The binder covered a largely hydrophobic surface of an anti-sigma factor antagonist from cyanobacteria (Cyanophyceae), formed by helices and neighbouring loops and edged with charged side chains.

Target sequence, possibly one domain of the protein: MSTQILKIYQPATHLLSAADSDDLKGWVHASLQQGVHTLLLDLRNVLFMDSRGLALLLVAHKQAKKMGATLALCGVQEQVLMVLKLSNLHQLFPMYSSPEDYQTSVAS

Starting binder, 72 residues: DDIEEKLAVIKIAMARNGKKYRKLIENQYKKYLSDPGISKEMRKILKKIFKKLLKNSKKDLKAAKKEVKLLQ

Co-folded model of the target and the binder:
Amino acid sequence: MSTQILKIYQPATHLLSAADSDDLKGWVHASLQQGVHTLLLDLRNVLFMDSRGLALLLVAHKQAKKMGATLALCGVQEQVLMVLKLSNLHQLFPMYSSPEDYQTSVAS
Amino acid sequence: DDIEEKLAVIKIAMARNGKKYRKLIENQYKKYLSDPGISKEMRKILKKIFKKLLKNSKKDLKAAKKEVKLLQ
Repeated sequence: MSTQILKIYQPATHLLSAADSDDLKGWVHASLQQGVHTLLLDLRNVLFMDSRGLALLLVAHKQAKKMGATLALCGVQEQVLMVLKLSNLHQLFPMYSSPEDYQTSVAS
Repeated sequence: DDIEEKLAVIKIAMARNGKKYRKLIENQYKKYLSDPGISKEMRKILKKIFKKLLKNSKKDLKAAKKEVKLLQ
């Protein structure tokens, strides 16, 4: 059985929406097929998120959980954080300030 | 938790908080535009995003309100 595998993806888009996120969907699918234990989504370039992007994150969360993996977020910007809080979904995702912060926190 | 229930919660939250959601978009857009270092290219990108978000929020709010009415 493989050890803990981390895959990190940084979307280039400034708007996270399902219609504009085909690359993200593909990355999630491919990473889960590789037996990843953690998917770390670095949202530093994402300035805005709409309800479609929120649904995308929720679907990705479900897919990861089904495969025994975790979807974590980092680099979450102000508007994106507020949208997560408005829908009370911020508690579903472990959040870190950066990929380095994630790696430091799990090395404990 | 059941993903279908959470997707329904998202729809209800957006319907109930549509004005607040749009205000968050407007405030953040203004915040980014107020940065004196912002490039001309980034201003164009932000403008396109802002227009798309407002259009989508109107559409989503109408759909959510219609769905809630049908349940009554």

Every structure and outcome here came from computation, and none was measured at the bench.

The binder's first helix ran from target L58 and V59, past L86 and M82, to F48. Its second helix lay against target H14, L15 and F48 and reached R52. Each trial edited the working design, meaning the best binder so far, initially the starting one.

Trial 1. Judged against the working design, I3→L + N17→H conferred essentially no change in predicted binding. In the first helix, leucine still met target L58 and V59 but missed K62, and histidine took over asparagine's contact with target L86. Neither edit was kept.

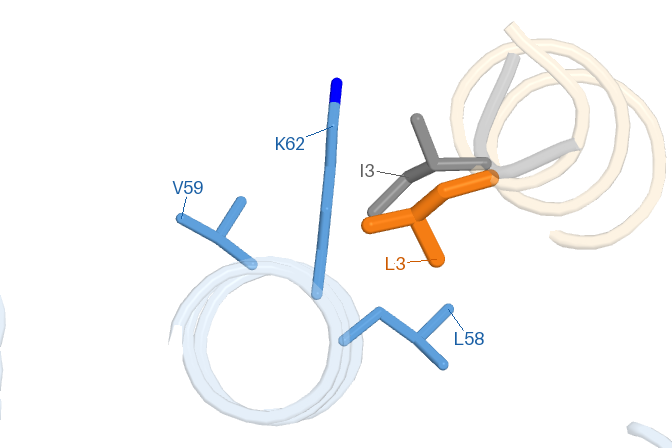
I3→L beside target L58, V59 and K62, with the old side chain gray, the new one orange and target residues blue. In every panel, a dashed line is a polar contact in that particular model; some don't hold up in repeat predictions, and the text doesn't count them.

Trial 2. The I3→W + K6→R + L24→F + L53→K change hurt predicted binding badly. No reliable pose emerged, so new contacts could not be read. Second-helix L53 had rested against target L15, F48 and D50, a partly greasy site that may reject a charge, though the bulkier first-helix residues could also have contributed.

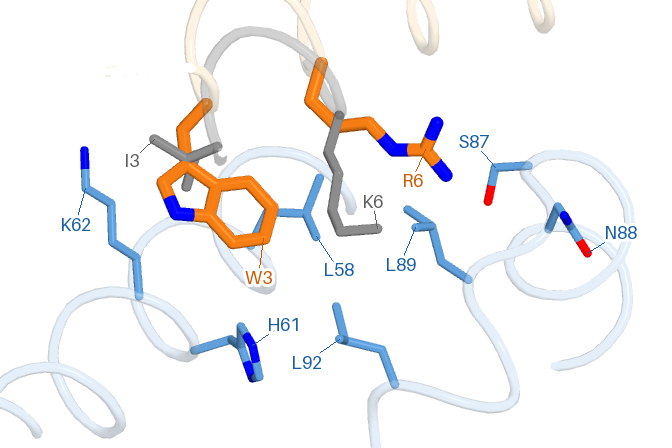
I3→W and K6→R near target L58, K62 and L92.

Trial 3. With Y21→K + Y29→W, the complex was predicted to form far less readily, and the binder could not be placed with confidence. In the first helix, Y21 had leaned on target V83, while Y29 only grazed target F48. Replacing a ring with a charge beside valine was one plausible cost.

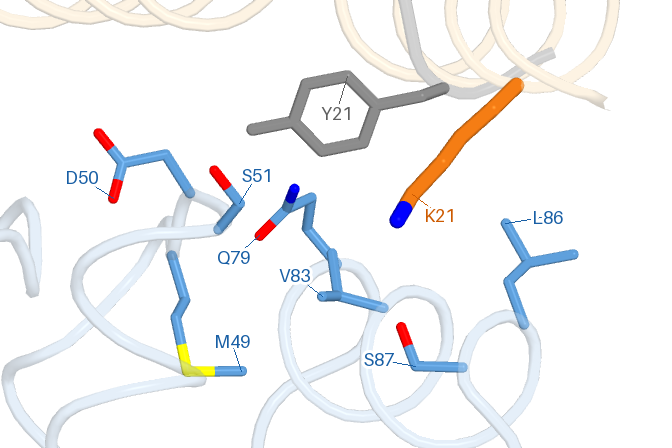
Y21→K near target M49, S51 and V83.

Trial 4. On making L24→I + Q28→R + L46→M + K52→I, predicted binding went down. Arginine formed a salt bridge with target E78, but binder K31 lost its own, and the contact with target Q79 disappeared. I52 kept target L15 but could not pair with target D20 as lysine had. I24 still touched target M82, and M46 met target L47. The new salt bridge apparently just displaced an existing one.

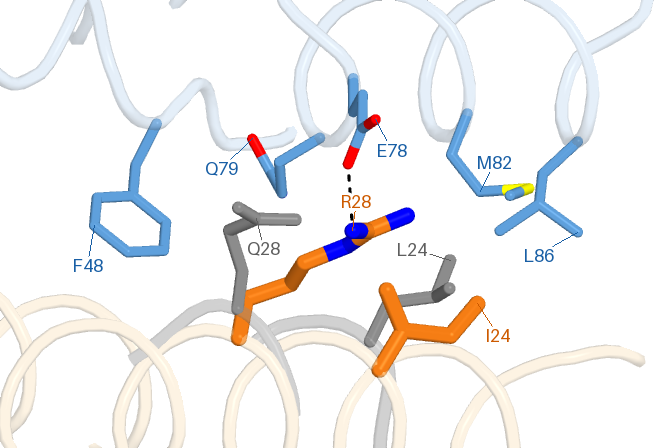
Q28→R and L24→I near target F48, E78, Q79 and M82.

Trial 5. Against the working design, I3→L + L46→M + I49→E conferred diminished predicted binding. Second-helix I49 had spanned target H14, L15 and F48; glutamate lost H14 and set a charge beside the hydrophobic pair, probably a poor fit. L3 retained only target V59, and M46 again reached target L47.

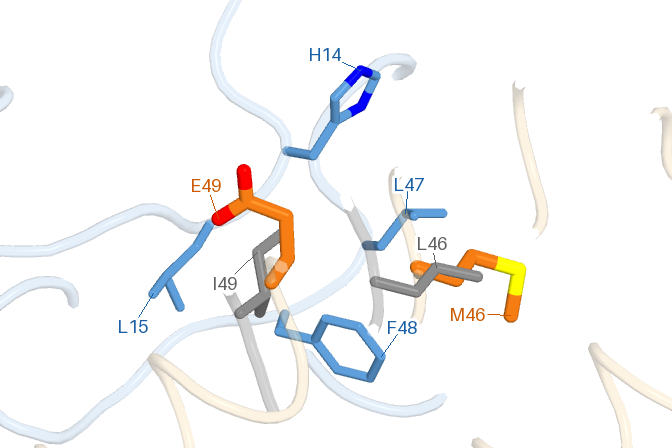
I49→E and L46→M near target H14, L15, L47 and F48.

Trial 6. The A13→G + L46→V change hurt predicted binding. Glycine gave up alanine's faint contact with target L86 and S87. Valine settled against target F48, as did binder I25 and Y29, but binder Y32 lost that ring. Glycine and valine both favor helices less than the residues they replaced, which may have mattered.

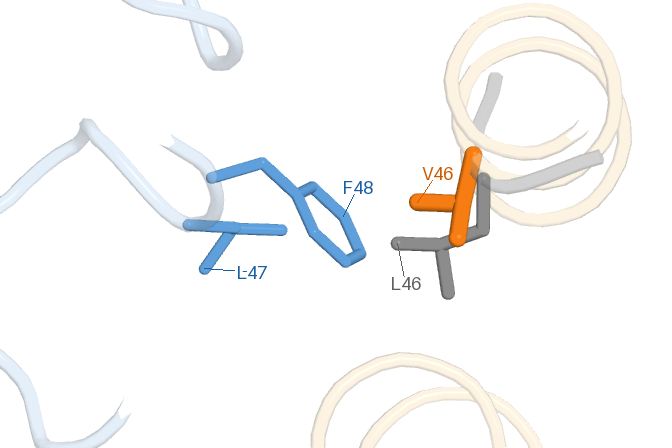
L46→V beside target L47 and F48.

Trial 7. With I3→T + I25→W + Q28→A, the complex was predicted to form about as readily. Threonine only brushed target L58 and K62, and alanine lost target E78. Mid-helix, tryptophan hydrogen-bonded to the backbone of target M49 and lay against target D50. Gains and losses may have cancelled, and the working design stayed.

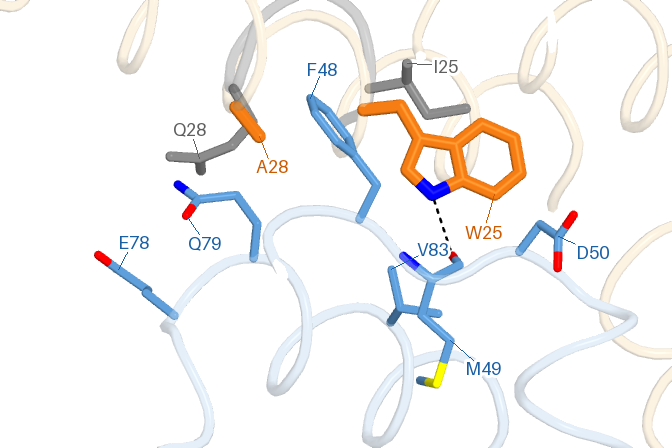
Q28→A and I25→W near target F48, M49, D50 and E78.

Trial 8. After Y32→I + N56→W, predicted binding fell sharply, leaving no trustworthy pose. Y32, late in the first helix, had covered target L47 and F48, and second-helix N56 had touched target R52. Either the lost ring or the added bulk could have been responsible.

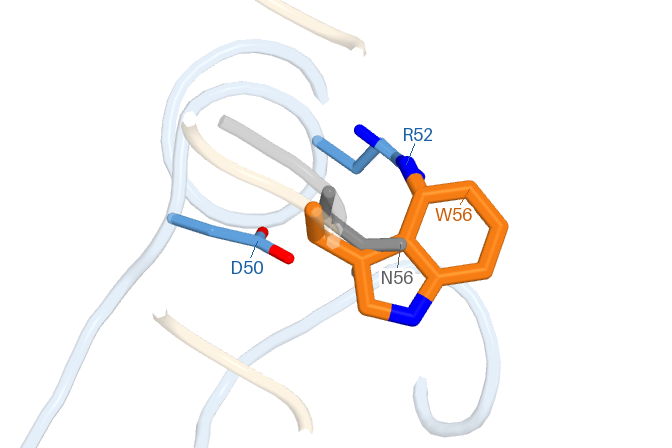
N56→W near target D50 and R52.

Trial 9. Relative to the working design, A13→N + Y21→I + L46→M conferred weaker predicted binding. I21 touched target L86 instead of V83, and N13 remained as marginal as alanine. M46 engaged target L47 and F48 more fully, yet the design slipped, perhaps for want of the tyrosine.

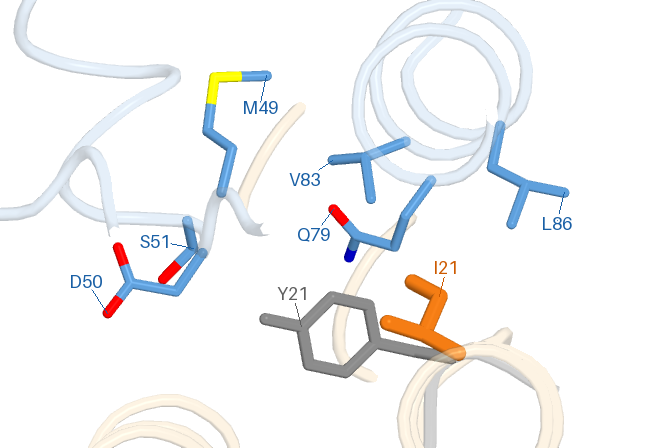
Y21→I near target S51, V83 and L86.

Trial 10. The I10→T + M42→W change was predicted to hurt binding. Threonine kept isoleucine's neighbours, target L54, L58 and L89, but brought a hydroxyl among these leucines, a likely penalty. In the second helix, tryptophan added target L47 to H14, while binder N17 lost target L86.

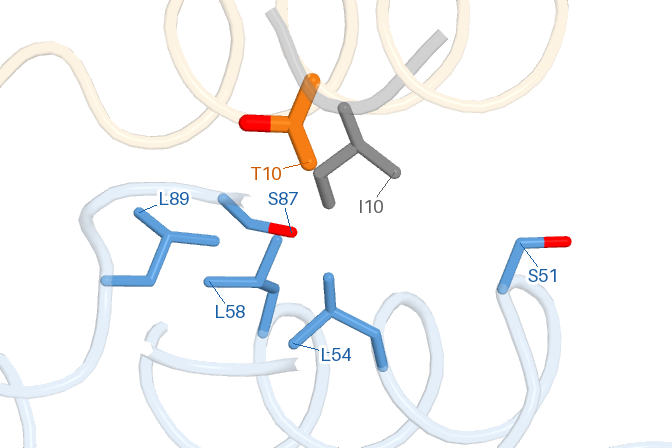
I10→T among target L54, L58 and L89.

Trial 11. With I3→Q + Y29→D + I45→V, the complex was expected to form much less readily, and its pose was uncertain. I3 had touched target L58, V59 and K62, whereas Y29 and I45 had merely skimmed target F48 and H14. Since a polar residue at position 3 had passed in trial 7, the contacts offered no clear explanation.

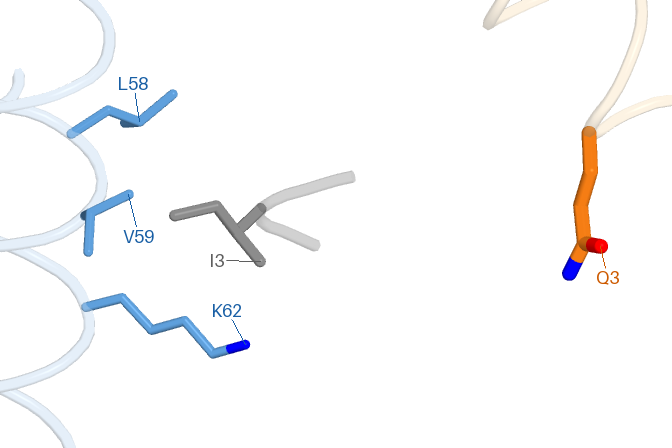
I3→Q, laid onto the earlier design's pose, near target L58, V59 and K62.

Trial 12. On making K6→L + I49→V + K52→H, predicted binding dropped steeply. The shorter valine lost target H14. Histidine lost the salt bridge to target D20 and scarcely reached target L15, while L6 kept target L58 and exchanged L92 for K62. A loosened hold by the second helix was a plausible cause.

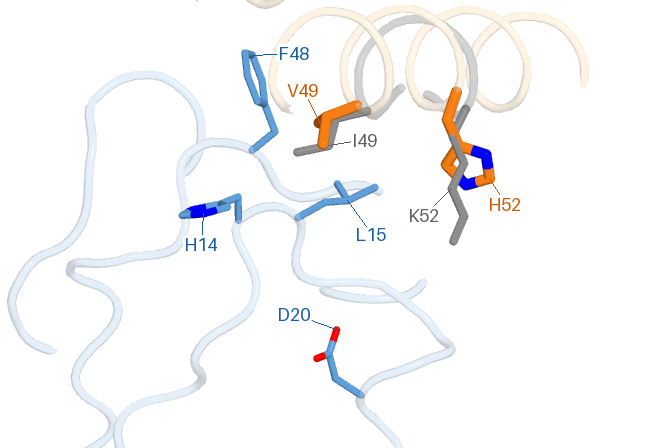
I49→V and K52→H near target H14, L15, D20 and F48.

Trial 13. Judged against the working design, A13→I + L24→I + I38→F conferred improved predicted binding. I13 reached target S87 firmly, and I24 added target Q79 to M82. In the binder's loop, F38 met target L47 where isoleucine had made no lasting contact, and binder Y32 gained a hydrogen bond to that leucine's backbone. Fuller hydrophobic coverage probably helped, though no edit was tested alone. This became the working design.

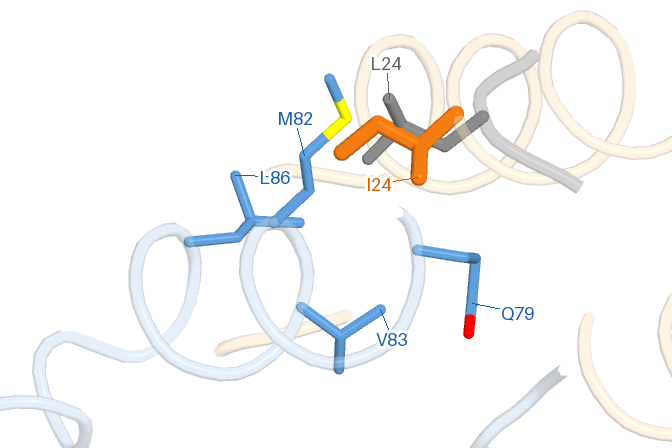
L24→I near target Q79, M82, V83 and L86.

Trial 14. The I3→E + N17→H + N56→Q + K66→A change helped predicted binding. H17 stayed against target L86 and hydrogen-bonded to its backbone, and the longer Q56 made firmer contact with target R52. Position 3, by then touching only target V59, lost steady contact, and position 66 had none before or after. Binder E5 paired with target K62, and binder K6 moved away from that like charge. A more acidic binder may have suited this lysine-bearing edge. All four edits were carried forward.

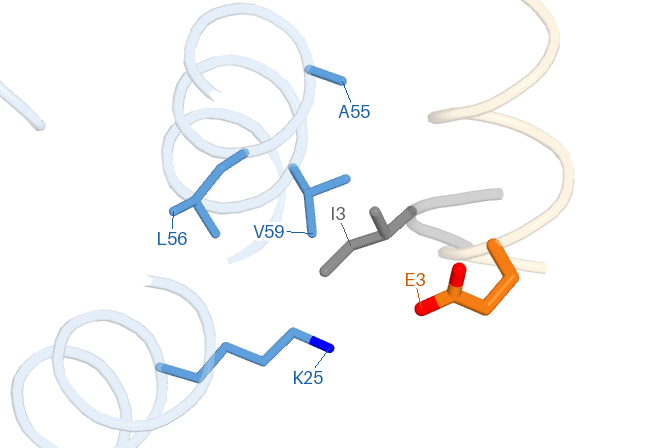
I3→E near target K25, A55 and V59.

Trial 15. With K6→Y + I10→K + I24→L + L53→E, the complex was predicted to form far less readily, with no dependable pose. I10 had by now lain against target S51 and R52, so lysine risked repulsion from the arginine. Glutamate at 53 risked the same from target D50, besides removing a hydrophobic partner for target L15 and F48.

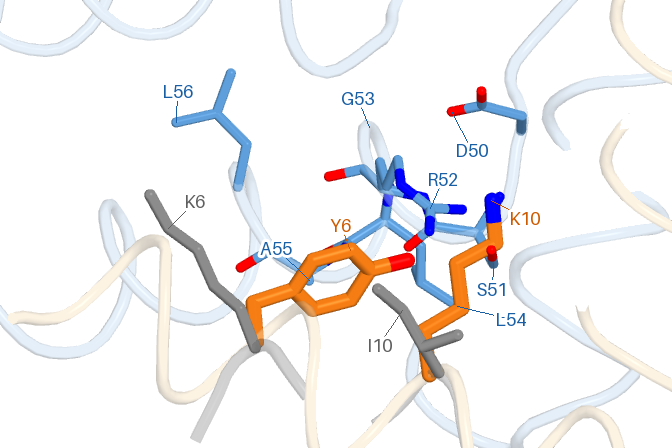
K6→Y and I10→K, laid onto the earlier design's pose, near target S51, R52 and A55.

Trial 16. After M14→W + Y21→F, predicted binding went down. Methionine had only grazed target S51; tryptophan spread over target D50, S51, L54 and V83. Phenylalanine kept target V83 but lacked the hydroxyl for the hydrogen bond that Y21 by then made to the target's S51 backbone. The pose shifted, and binder E5 lost target K62. The added surface apparently did not repay these losses.

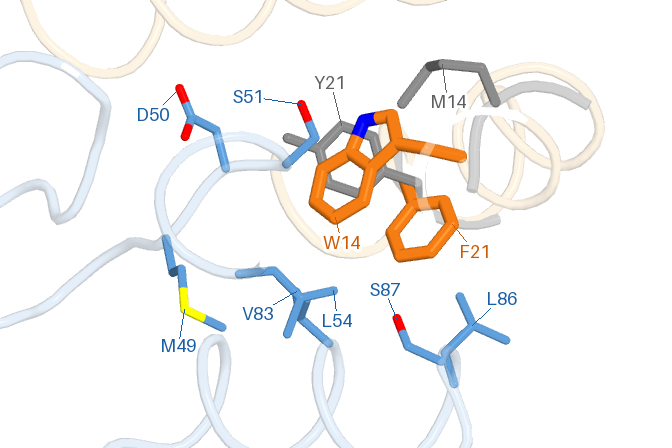
Y21→F and M14→W near target D50, S51, L54 and V83.

Trial 17. Compared with the working design, K6→E + K20→W + M42→L conferred diminished predicted binding. E6 relieved lysine's closeness to target K25 and paired with target K62, but binder E5 lost that same salt bridge. W20 touched target L86 just as lysine had, and L42 added target L47 to H14. The contacts did not clearly account for the decline.

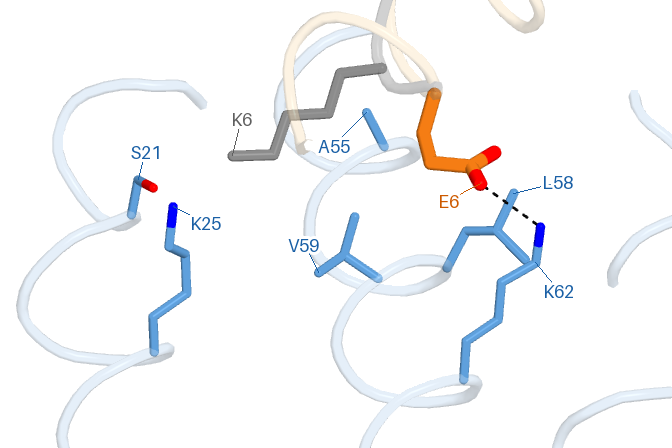
K6→E near target K25, L58, V59 and K62.

Trial 18. The K6→A + I10→V change helped predicted binding. Alanine removed the positive charge near target K25 and sat against target A55 and L58. Valine left target R52 and fitted against target S51, L54 and A55. Binder E3 gained a salt bridge to target K25, and binder D2 one to target K66. Smaller nonpolar side chains may have let the helix seat better. Both edits entered the working design.

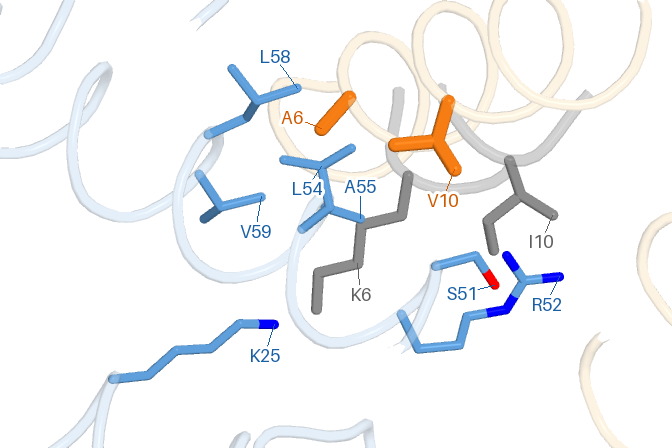
K6→A and I10→V near target K25, L54, A55 and L58.

Trial 19. With K31→E + L53→F, the complex was predicted to form much less readily. E31 faced target E78 with a like charge where there had been a salt bridge. Phenylalanine kept target D50 but lost target L15 and F48, and neighbouring binder K52 also lost L15. Both repulsion and poorer fit probably contributed.

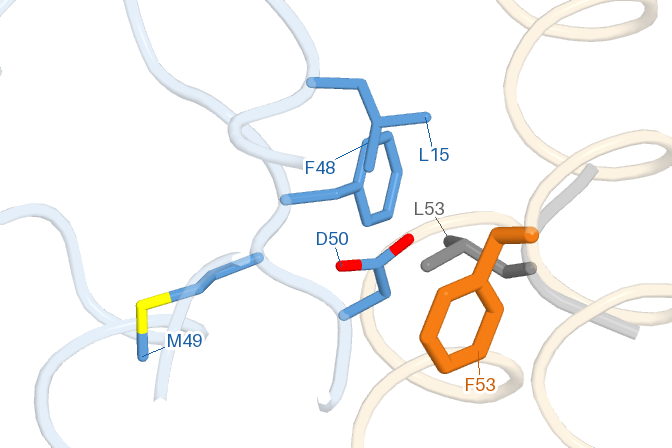
L53→F near target L15, F48 and D50.

The best design was that of trial 18, which combined the edits of trials 13, 14 and 18. It had a confidently modelled interface and was predicted to bind far better than the starting binder.

Final binder: DDEEEALAVVKIIMARHGKKYRKIIENQYKKYLSDPGFSKEMRKILKKIFKKLLKQSKKDLKAAKAEVKLLQ

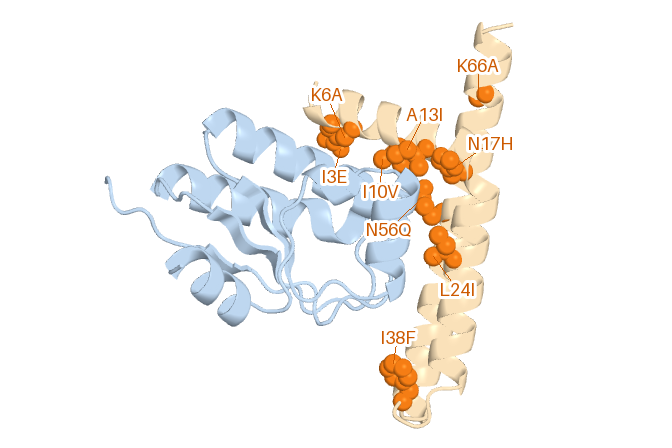
The whole final complex, with the target pale blue, the binder pale orange and side chains that differ from the start as orange spheres.

Because edits always came in groups, preferences at single positions remained inferences. Along the first helix, the predictions favored acidic D2, E3 and E5 facing target K66, K25 and K62, then small nonpolar A6 and V10 against target L54, A55 and L58. Binder I13, H17 and I24 covered target S87, L86 and M82. Tyrosine at 21 offered a ring for target V83 and a hydroxyl for the S51 backbone, and every variant replacing it fared worse.

Further on, the predictions favored K31 opposite target E78 and aromatic Y32 and F38 at target L47. In the second helix, aliphatic I49 and L53 covered target L15 and F48, Q56 met target D50, and D60 paired with target R52. They disfavored variants with charged or aromatic residues at 53, polar ones at 10, a shorter or acidic residue at 49, or an acid facing target E78. Extra bulk at 14, 20 or 42 came with no predicted benefit, even where it reached more of the target.